The target was a PTS EIIA type-4 domain-containing protein from unclassified candidate division KSB1.

Target sequence: MIGGIVVTHGPIASAAIEAAETILGETKNIHPVTTTNSSLKSVIQELEDIISRNNRDQGLIIMVSLKGGTCWNSAVSVARQHKNVEVVSGVNLPMIISFLTKRDVLPLGELAETIRNNGIRGIDRA

Starting nanobody sequence, numbered sequentially along the chain: QVQLVESGGSLVQPGGSLRLSCAASGRTSSLYAVGWFRQAPGKEREFVAAIRWFSGRTNYADSAKGRFTLSRDNTKNTVYLQMNSLKPDDTAVYYCAASRSGGKVSSEEYYDYWGQGTQVTVSS

The two are predicted to dock like this:
Amino acid sequence: MIGGIVVTHGPIASAAIEAAETILGETKNIHPVTTTNSSLKSVIQELEDIISRNNRDQGLIIMVSLKGGTCWNSAVSVARQHKNVEVVSGVNLPMIISFLTKRDVLPLGELAETIRNNGIRGIDRA
Amino acid sequence: QVQLVESGGSLVQPGGSLRLSCAASGRTSSLYAVGWFRQAPGKEREFVAAIRWFSGRTNYADSAKGRFTLSRDNTKNTVYLQMNSLKPDDTAVYYCAASRSGGKVSSEEYYDYWGQGTQVTVSS
């Protein structure tokens, strides 16, 4: 099972995962990380701990809130040091739902592109 | 790298009340859920209650509903289990547990971090 990490400021990551659980039922292997009051080094260490405790052979996607800053820089830094780690920015609820519903049927690279596209498709104006 | 320490277990009479505490230390910023489990002598460990770390949303086992209340003190990284109307059947070692991922909060396998336990004894 491909793992997920959601990296945001404040409680957004936990809240987004709870919202996904409301829609899809129980989740697994998806981890919230907050950058609030955390150094870049501290966030990197937390990401490394999650990766080391999860099955690296199947891969992992780090979904970050904003491109740039601590969320992005920590995720990119970690992804450079590991095979089978993808990073996607602009995390939103459509992206998380797409990740949770497709991670068992798509390989890692295709999954990362698919959830990126579905996150974008979830944004519109009336 | 989360440590959990339970406290507040004691001997009480039937109908009495206790408040258990679970103090979390270490990397508490990434906790997703904290749960309470209990194990009576000769029985399997069973789910009691769980709370989402940030939102405060709770889940209760049927045996706890209406009698137990789970709450969190954001300033102390501590979760409290208020147990009222205690019965002899509530006698057990109570364990605090925590997870850093989404999952089924009533399942033992979901939790990565466990405390040492605190004894609650309900008898006259």

All structures and binding effects described here were predicted by computation, and none was measured.

The first variant carried K104D, which reversed the charge of a CDR3 lysine that lay against target E26. The prediction was reduced binding relative to the starting nanobody, which remained the parent sequence. D104 placed a carboxylate close to that of E26, and binder G103 lost its backbone hydrogen bond to target E21. Repulsion between the two acids probably disturbed this part of the loop.

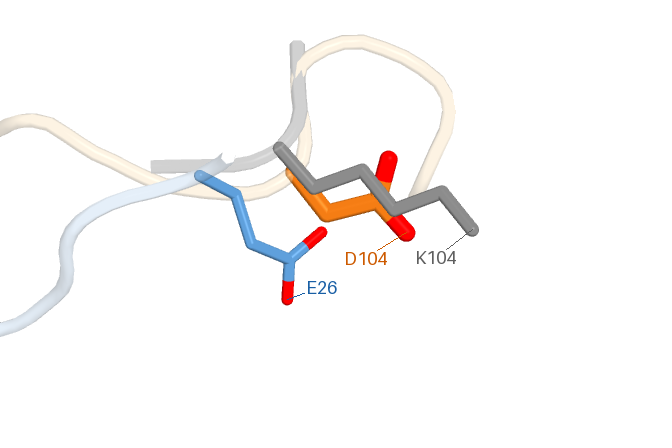
K104D beside target E26, with the old side chain in gray, the new one in orange and the target residue in blue. Each close-up shows one of several predicted models, with close polar atoms joined by dashes; the discussion ignores those that don't recur across predictions.

R52E+F54L changed two CDR2 residues: R52 had contacted target E18 and formed a salt bridge with E21, while F54 had rested on target P11 and S14. The variant's predicted affinity came out far behind that of the parent sequence. No reliable binding pose emerged. A glutamate facing two target glutamates was a plausible cause, although its effect could not be separated from that of F54L.

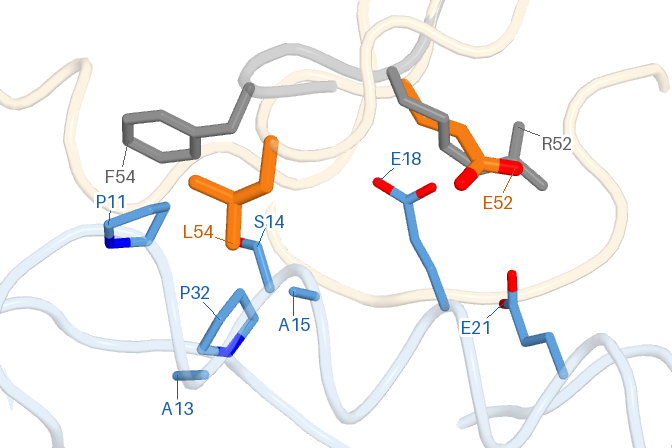
R52E+F54L laid onto the parent pose, near target P11, S14, E18 and E21.

Y32W+R52N replaced the same arginine together with a CDR1 tyrosine that touched target S14, I17, E18, E21 and P32 and hydrogen-bonded to E21. Introducing the pair gave much looser predicted binding, and the nanobody could not be placed with confidence. Tryptophan may have been too bulky for the tyrosine's site, and it lacks the hydroxyl, but neither mutation was tested alone.

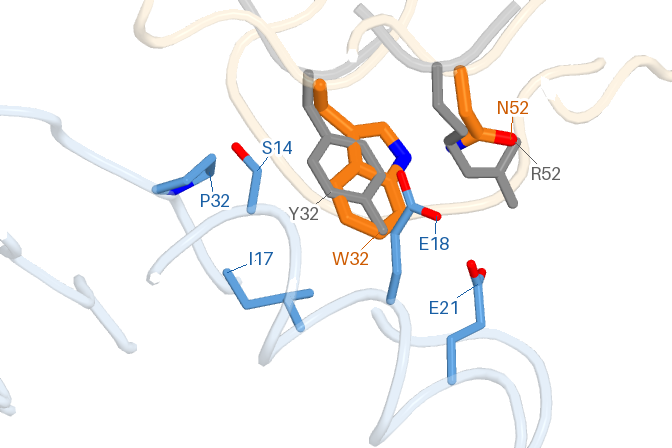
Y32W+R52N with target S14, I17, E18, E21 and P32.

S30H+G103H altered a CDR1 serine hydrogen-bonded to target E46 and a CDR3 glycine whose backbone bonded to target E21 and T27. Modelled target engagement was greatly reduced relative to the parent sequence. The complex was too uncertain for new contacts to be assigned. Both mutations put a ring where a small residue had approached the target closely, so either could have caused crowding.

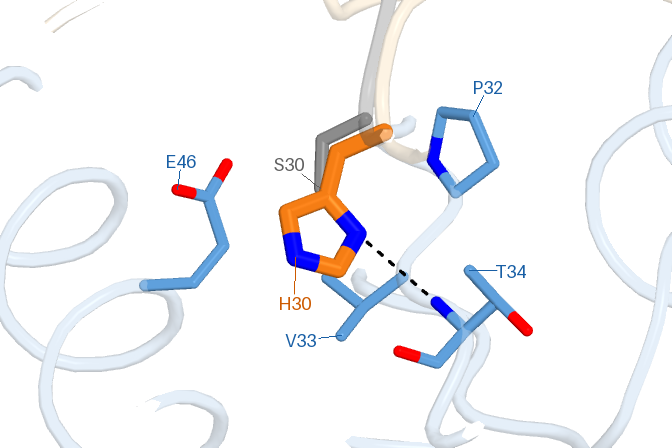
The S30H mutation of this pair, with target P32, V33, T34 and E46.

Y32H+R100L exchanged the tyrosine bonded to target E21 and a CDR3 arginine that sat near the like-charged target R53. This variant was predicted to bind far less tightly than the parent sequence and had no dependable pose. Any relief of repulsion by leucine was apparently outweighed, perhaps because histidine could not reproduce the tyrosine's contacts or because leucine suited its polar surroundings poorly.

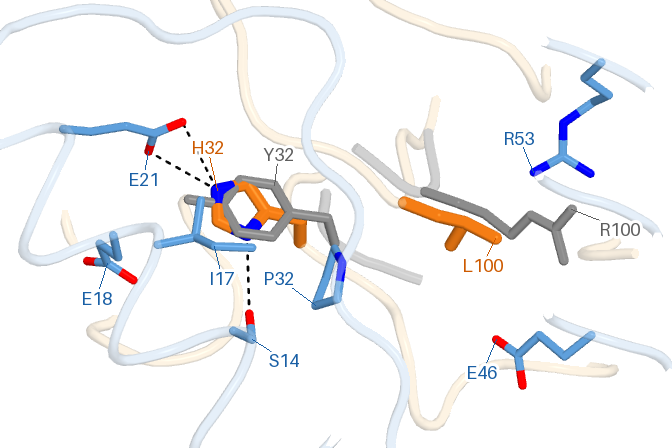
Y32H+R100L with target residues including I17, E21, E46 and R53.

R100K changed only the arginine near target R53, keeping its positive charge. When it was applied, predicted binding went up, and the variant became the parent sequence. K100 formed a salt bridge with target E46 and a backbone hydrogen bond to target H31, and the close approach to R53 disappeared. Binder S101 gained hydrogen bonds to the target backbone at N29 and I30, and binder Q1 reached target D49, although F54 lost contact with target P11. Lysine seemed to trade a repulsive pairing for an attractive one.

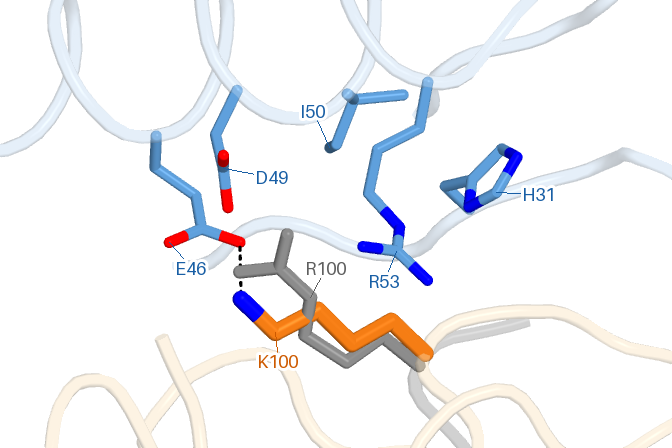
R100K among target H31, E46, D49, I50 and R53.

K100H+K104N replaced two CDR3 lysines, the first bonded to target H31 and E46 and the second lying against target E26. The computed result was a severe loss of binding, with no well-defined placement on the target. Removing positive charge beside two target glutamates was a likely reason, though the share of each mutation was unknown.

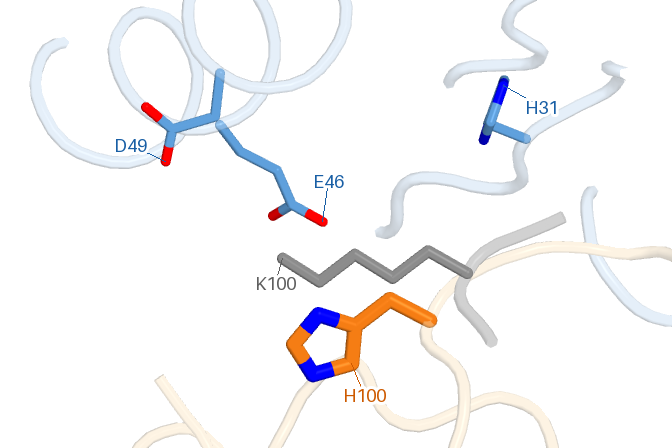
The K100H mutation of this pair, with target H31, E46 and D49.

R27N shortened a CDR1 arginine that, in the R100K background, lay against target E46 and formed a salt bridge with it. Set against the parent sequence, its predicted affinity came out behind. N27 still touched E46, but a neutral hydrogen bond replaced the salt bridge, and binder S101 lost its bonds to the target backbone at N29 and I30. Either change could have contributed.

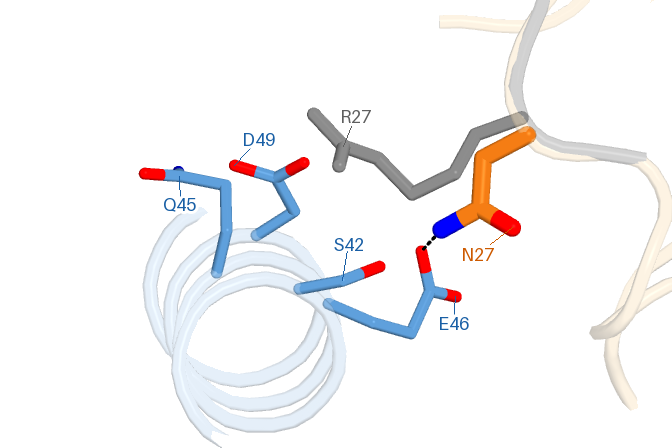
R27N near target S42, Q45, E46 and D49.

S30N+R52M replaced the serine that touched and hydrogen-bonded to target E46, along with the arginine that contacted target E18 and paired with E21. Introducing both gave tighter predicted binding, and they joined R100K in the parent sequence. N30 lay against target V33 and E46 and hydrogen-bonded to the backbone of T34, while M52 kept the E18 contact without the E21 salt bridge. Binder F54 regained target P11, whereas Q1 lost target D49 and R27 lost target E46. The longer reach of asparagine may have helped, with methionine standing in for the aliphatic part of arginine, but neither could be credited separately.

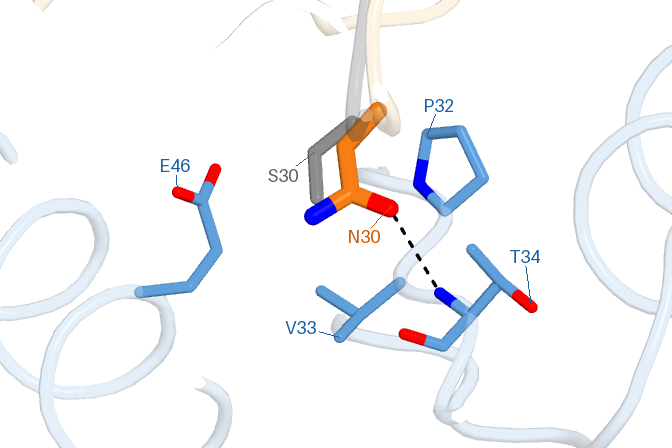
The S30N mutation of this pair, with target P32, V33, T34 and E46.

Y32F+G103P changed the tyrosine, then hydrogen-bonded to target E21 and the backbone of E18, and the glycine whose backbone also bonded to E21. Predicted engagement fell far below that of the parent sequence, and no trustworthy pose was obtained. Phenylalanine lacks the hydroxyl, and proline lacks a backbone NH and restricts loop shape, so the pair probably deprived E21 of hydrogen-bond donors from both loops.

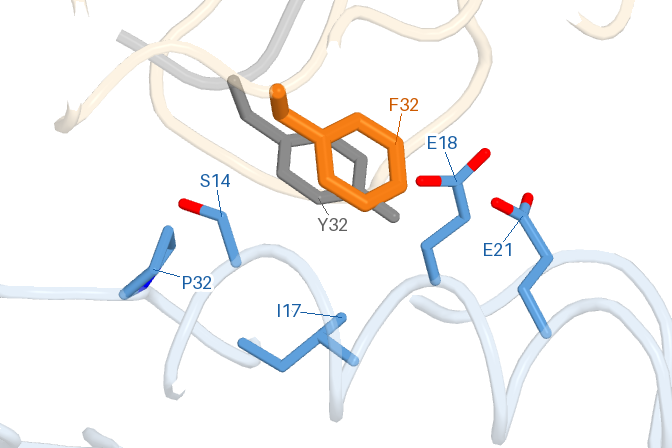
The Y32F mutation of this pair, with target S14, I17, E18, E21 and P32.

G102S added a small side chain to a CDR3 glycine that shared a main-chain hydrogen bond with target I30. Taken alone, it was expected to bind about as tightly as the parent sequence, and it was not retained. S102 kept that bond, touched and hydrogen-bonded to target T27, and bonded to the target backbone at K28 and N29. Its neighbour G103, however, lost the bond to target E21, which may have cancelled these gains.

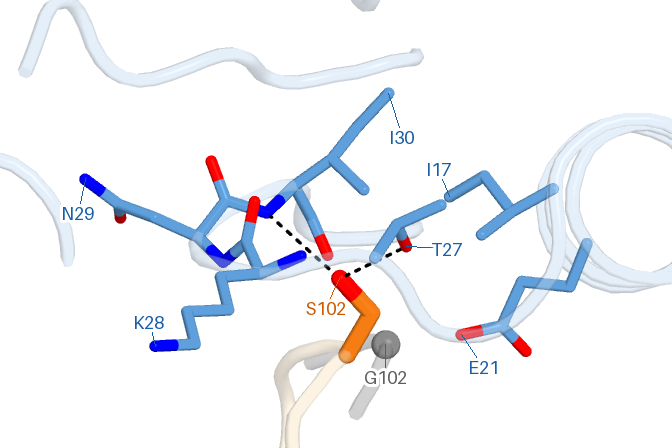
G102S with target I17, E21, T27, K28, N29 and I30.

N30F put an aromatic ring in place of the asparagine that touched target V33 and E46 and bonded to the T34 backbone. With this mutation, predicted binding went down. F30 contacted target V33, S42, V43 and E46, and gains elsewhere included a salt bridge from binder R27 to E46. The T34 hydrogen bond was lost, however, as was one between binder Y113 and target R53. Broader contact apparently did not make up for these polar interactions.

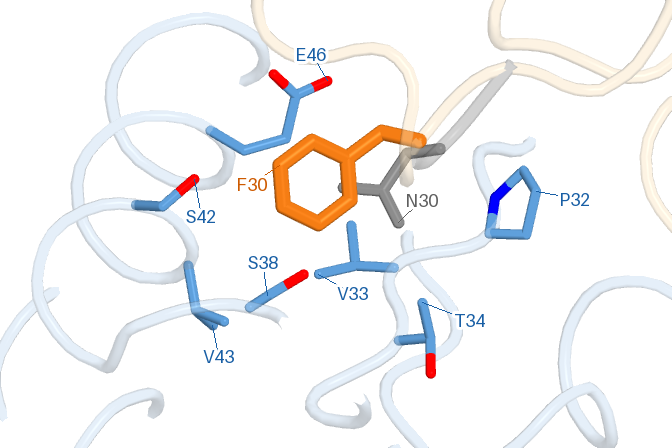
N30F with target residues including V33, T34, S42, V43 and E46.

S101L enlarged a CDR3 serine that rested against target H31. The prediction was sharply reduced binding, and the variant's position on the target was unresolved. Because this residue adjoined the main-chain pairing between binder G102 and target I30, a branched nonpolar side chain may have kept the loop from approaching closely enough.

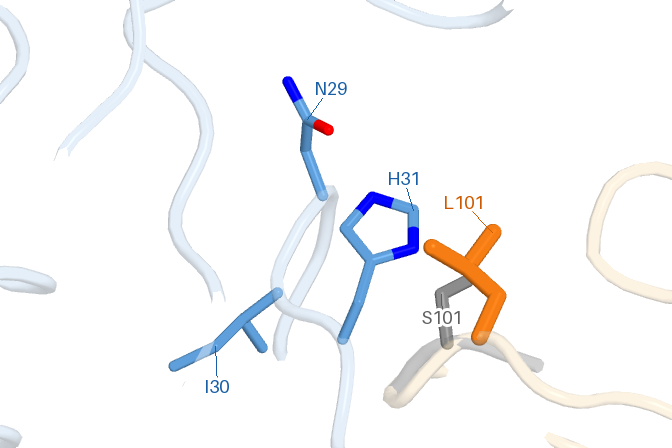
S101L beside target N29, I30 and H31.

G103S changed only the glycine whose backbone hydrogen-bonded to target E21. Its modelled affinity came out far behind that of the parent sequence, without a credible binding geometry. Even a small side chain was poorly tolerated, suggesting either very little room or a backbone conformation that favored glycine. The same constraint could have affected the earlier variants containing G103H and G103P.

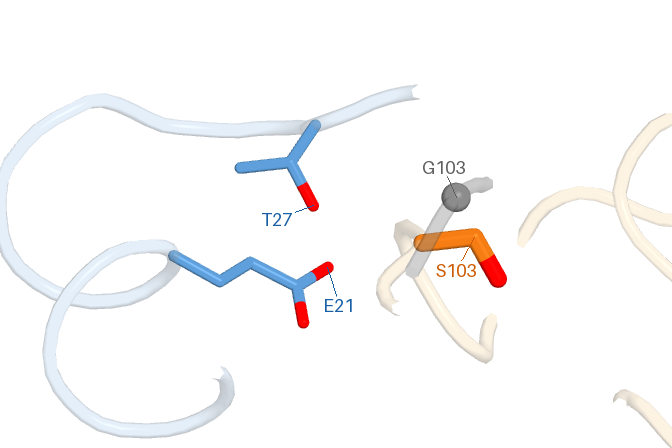
G103S with target E21 and T27.

F54V placed a smaller hydrophobic residue at a CDR2 position where phenylalanine by then touched only target P11. Introducing it gave tighter predicted binding, and it was added to the parent sequence. V54 contacted both P11 and S14 of the target. The compact side chain probably fitted better than the ring where the target loop led into a helix.

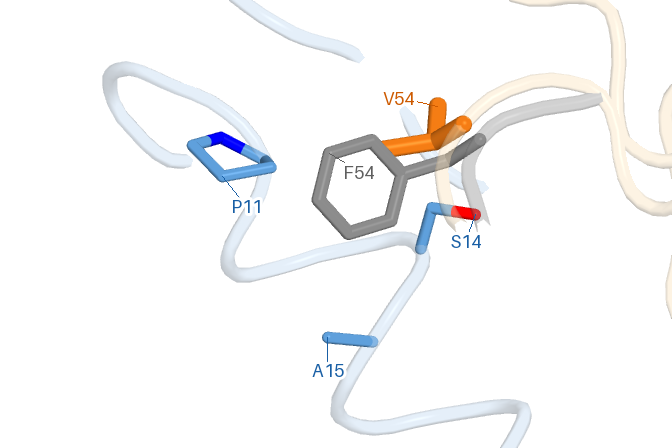
F54V beside target P11, S14 and A15.

R27T replaced the CDR1 arginine, which in this background formed a salt bridge with target D49. Predicted engagement was comparable to that of the parent sequence, which was kept. T27 only grazed target E46, while binder S101 gained hydrogen bonds to the target backbone at N29 and I30. These may have offset the lost salt bridge, a reading consistent with R27N, which lost both a salt bridge and these bonds and fared worse than its parent.

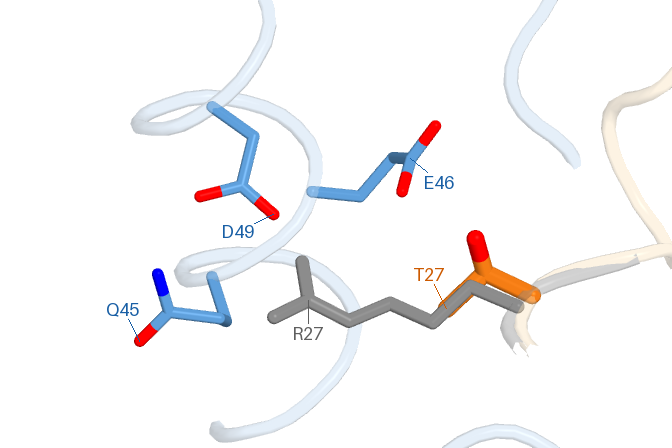
R27T near target Q45, E46 and D49.

The best design carried S30N+R52M+F54V+R100K. It had a confidently modelled interface and was predicted to bind far better than the starting nanobody.

Final sequence: QVQLVESGGSLVQPGGSLRLSCAASGRTSNLYAVGWFRQAPGKEREFVAAIMWVSGRTNYADSAKGRFTLSRDNTKNTVYLQMNSLKPDDTAVYYCAASKSGGKVSSEEYYDYWGQGTQVTVSS

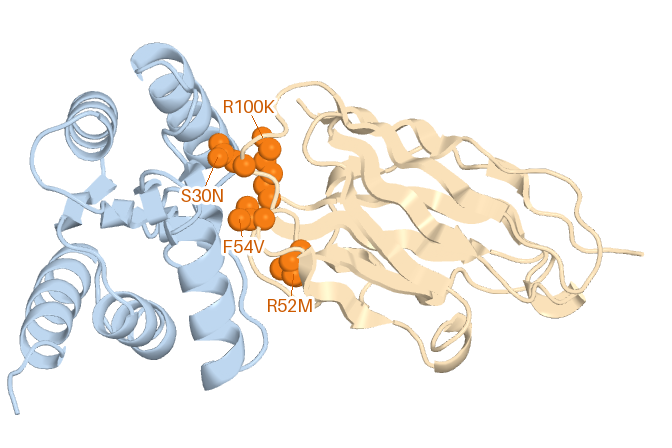
The final complex, with the target in pale blue, the binder in pale orange and the side chains changed by S30N+R52M+F54V+R100K as orange spheres.

Overall, the predictions favored a binder that met the target's acidic residues with hydrogen-bond donors and well-placed positive charges. Along the target helix bearing E18 and E21, binder Y32 supplied an aromatic ring and a hydroxyl, while S55 and R57 bonded to E18. Methionine served at position 52 when introduced with N30, so a salt bridge there was dispensable, and compact valine was preferred to phenylalanine at 54. Near target E46, the predictions favored lysine at binder position 100 and an asparagine at 30 that could reach the target backbone at T34. Binder Q1 and R27 engaged target D49, and Y113 bonded to target R53, although position 27 also accepted threonine.

In CDR3, the predictions favored small residues that let the loop lie close to the target: serine at 101, glycine or serine at 102 and glycine at 103, followed by lysine at 104 beside target E26. They argued against an acid at 104, a bulky residue at 101, any of the tested side chains at 103 and phenylalanine at 30. Replacing Y32 or placing glutamate at 52 also appeared unfavorable, although that evidence came only from paired mutations.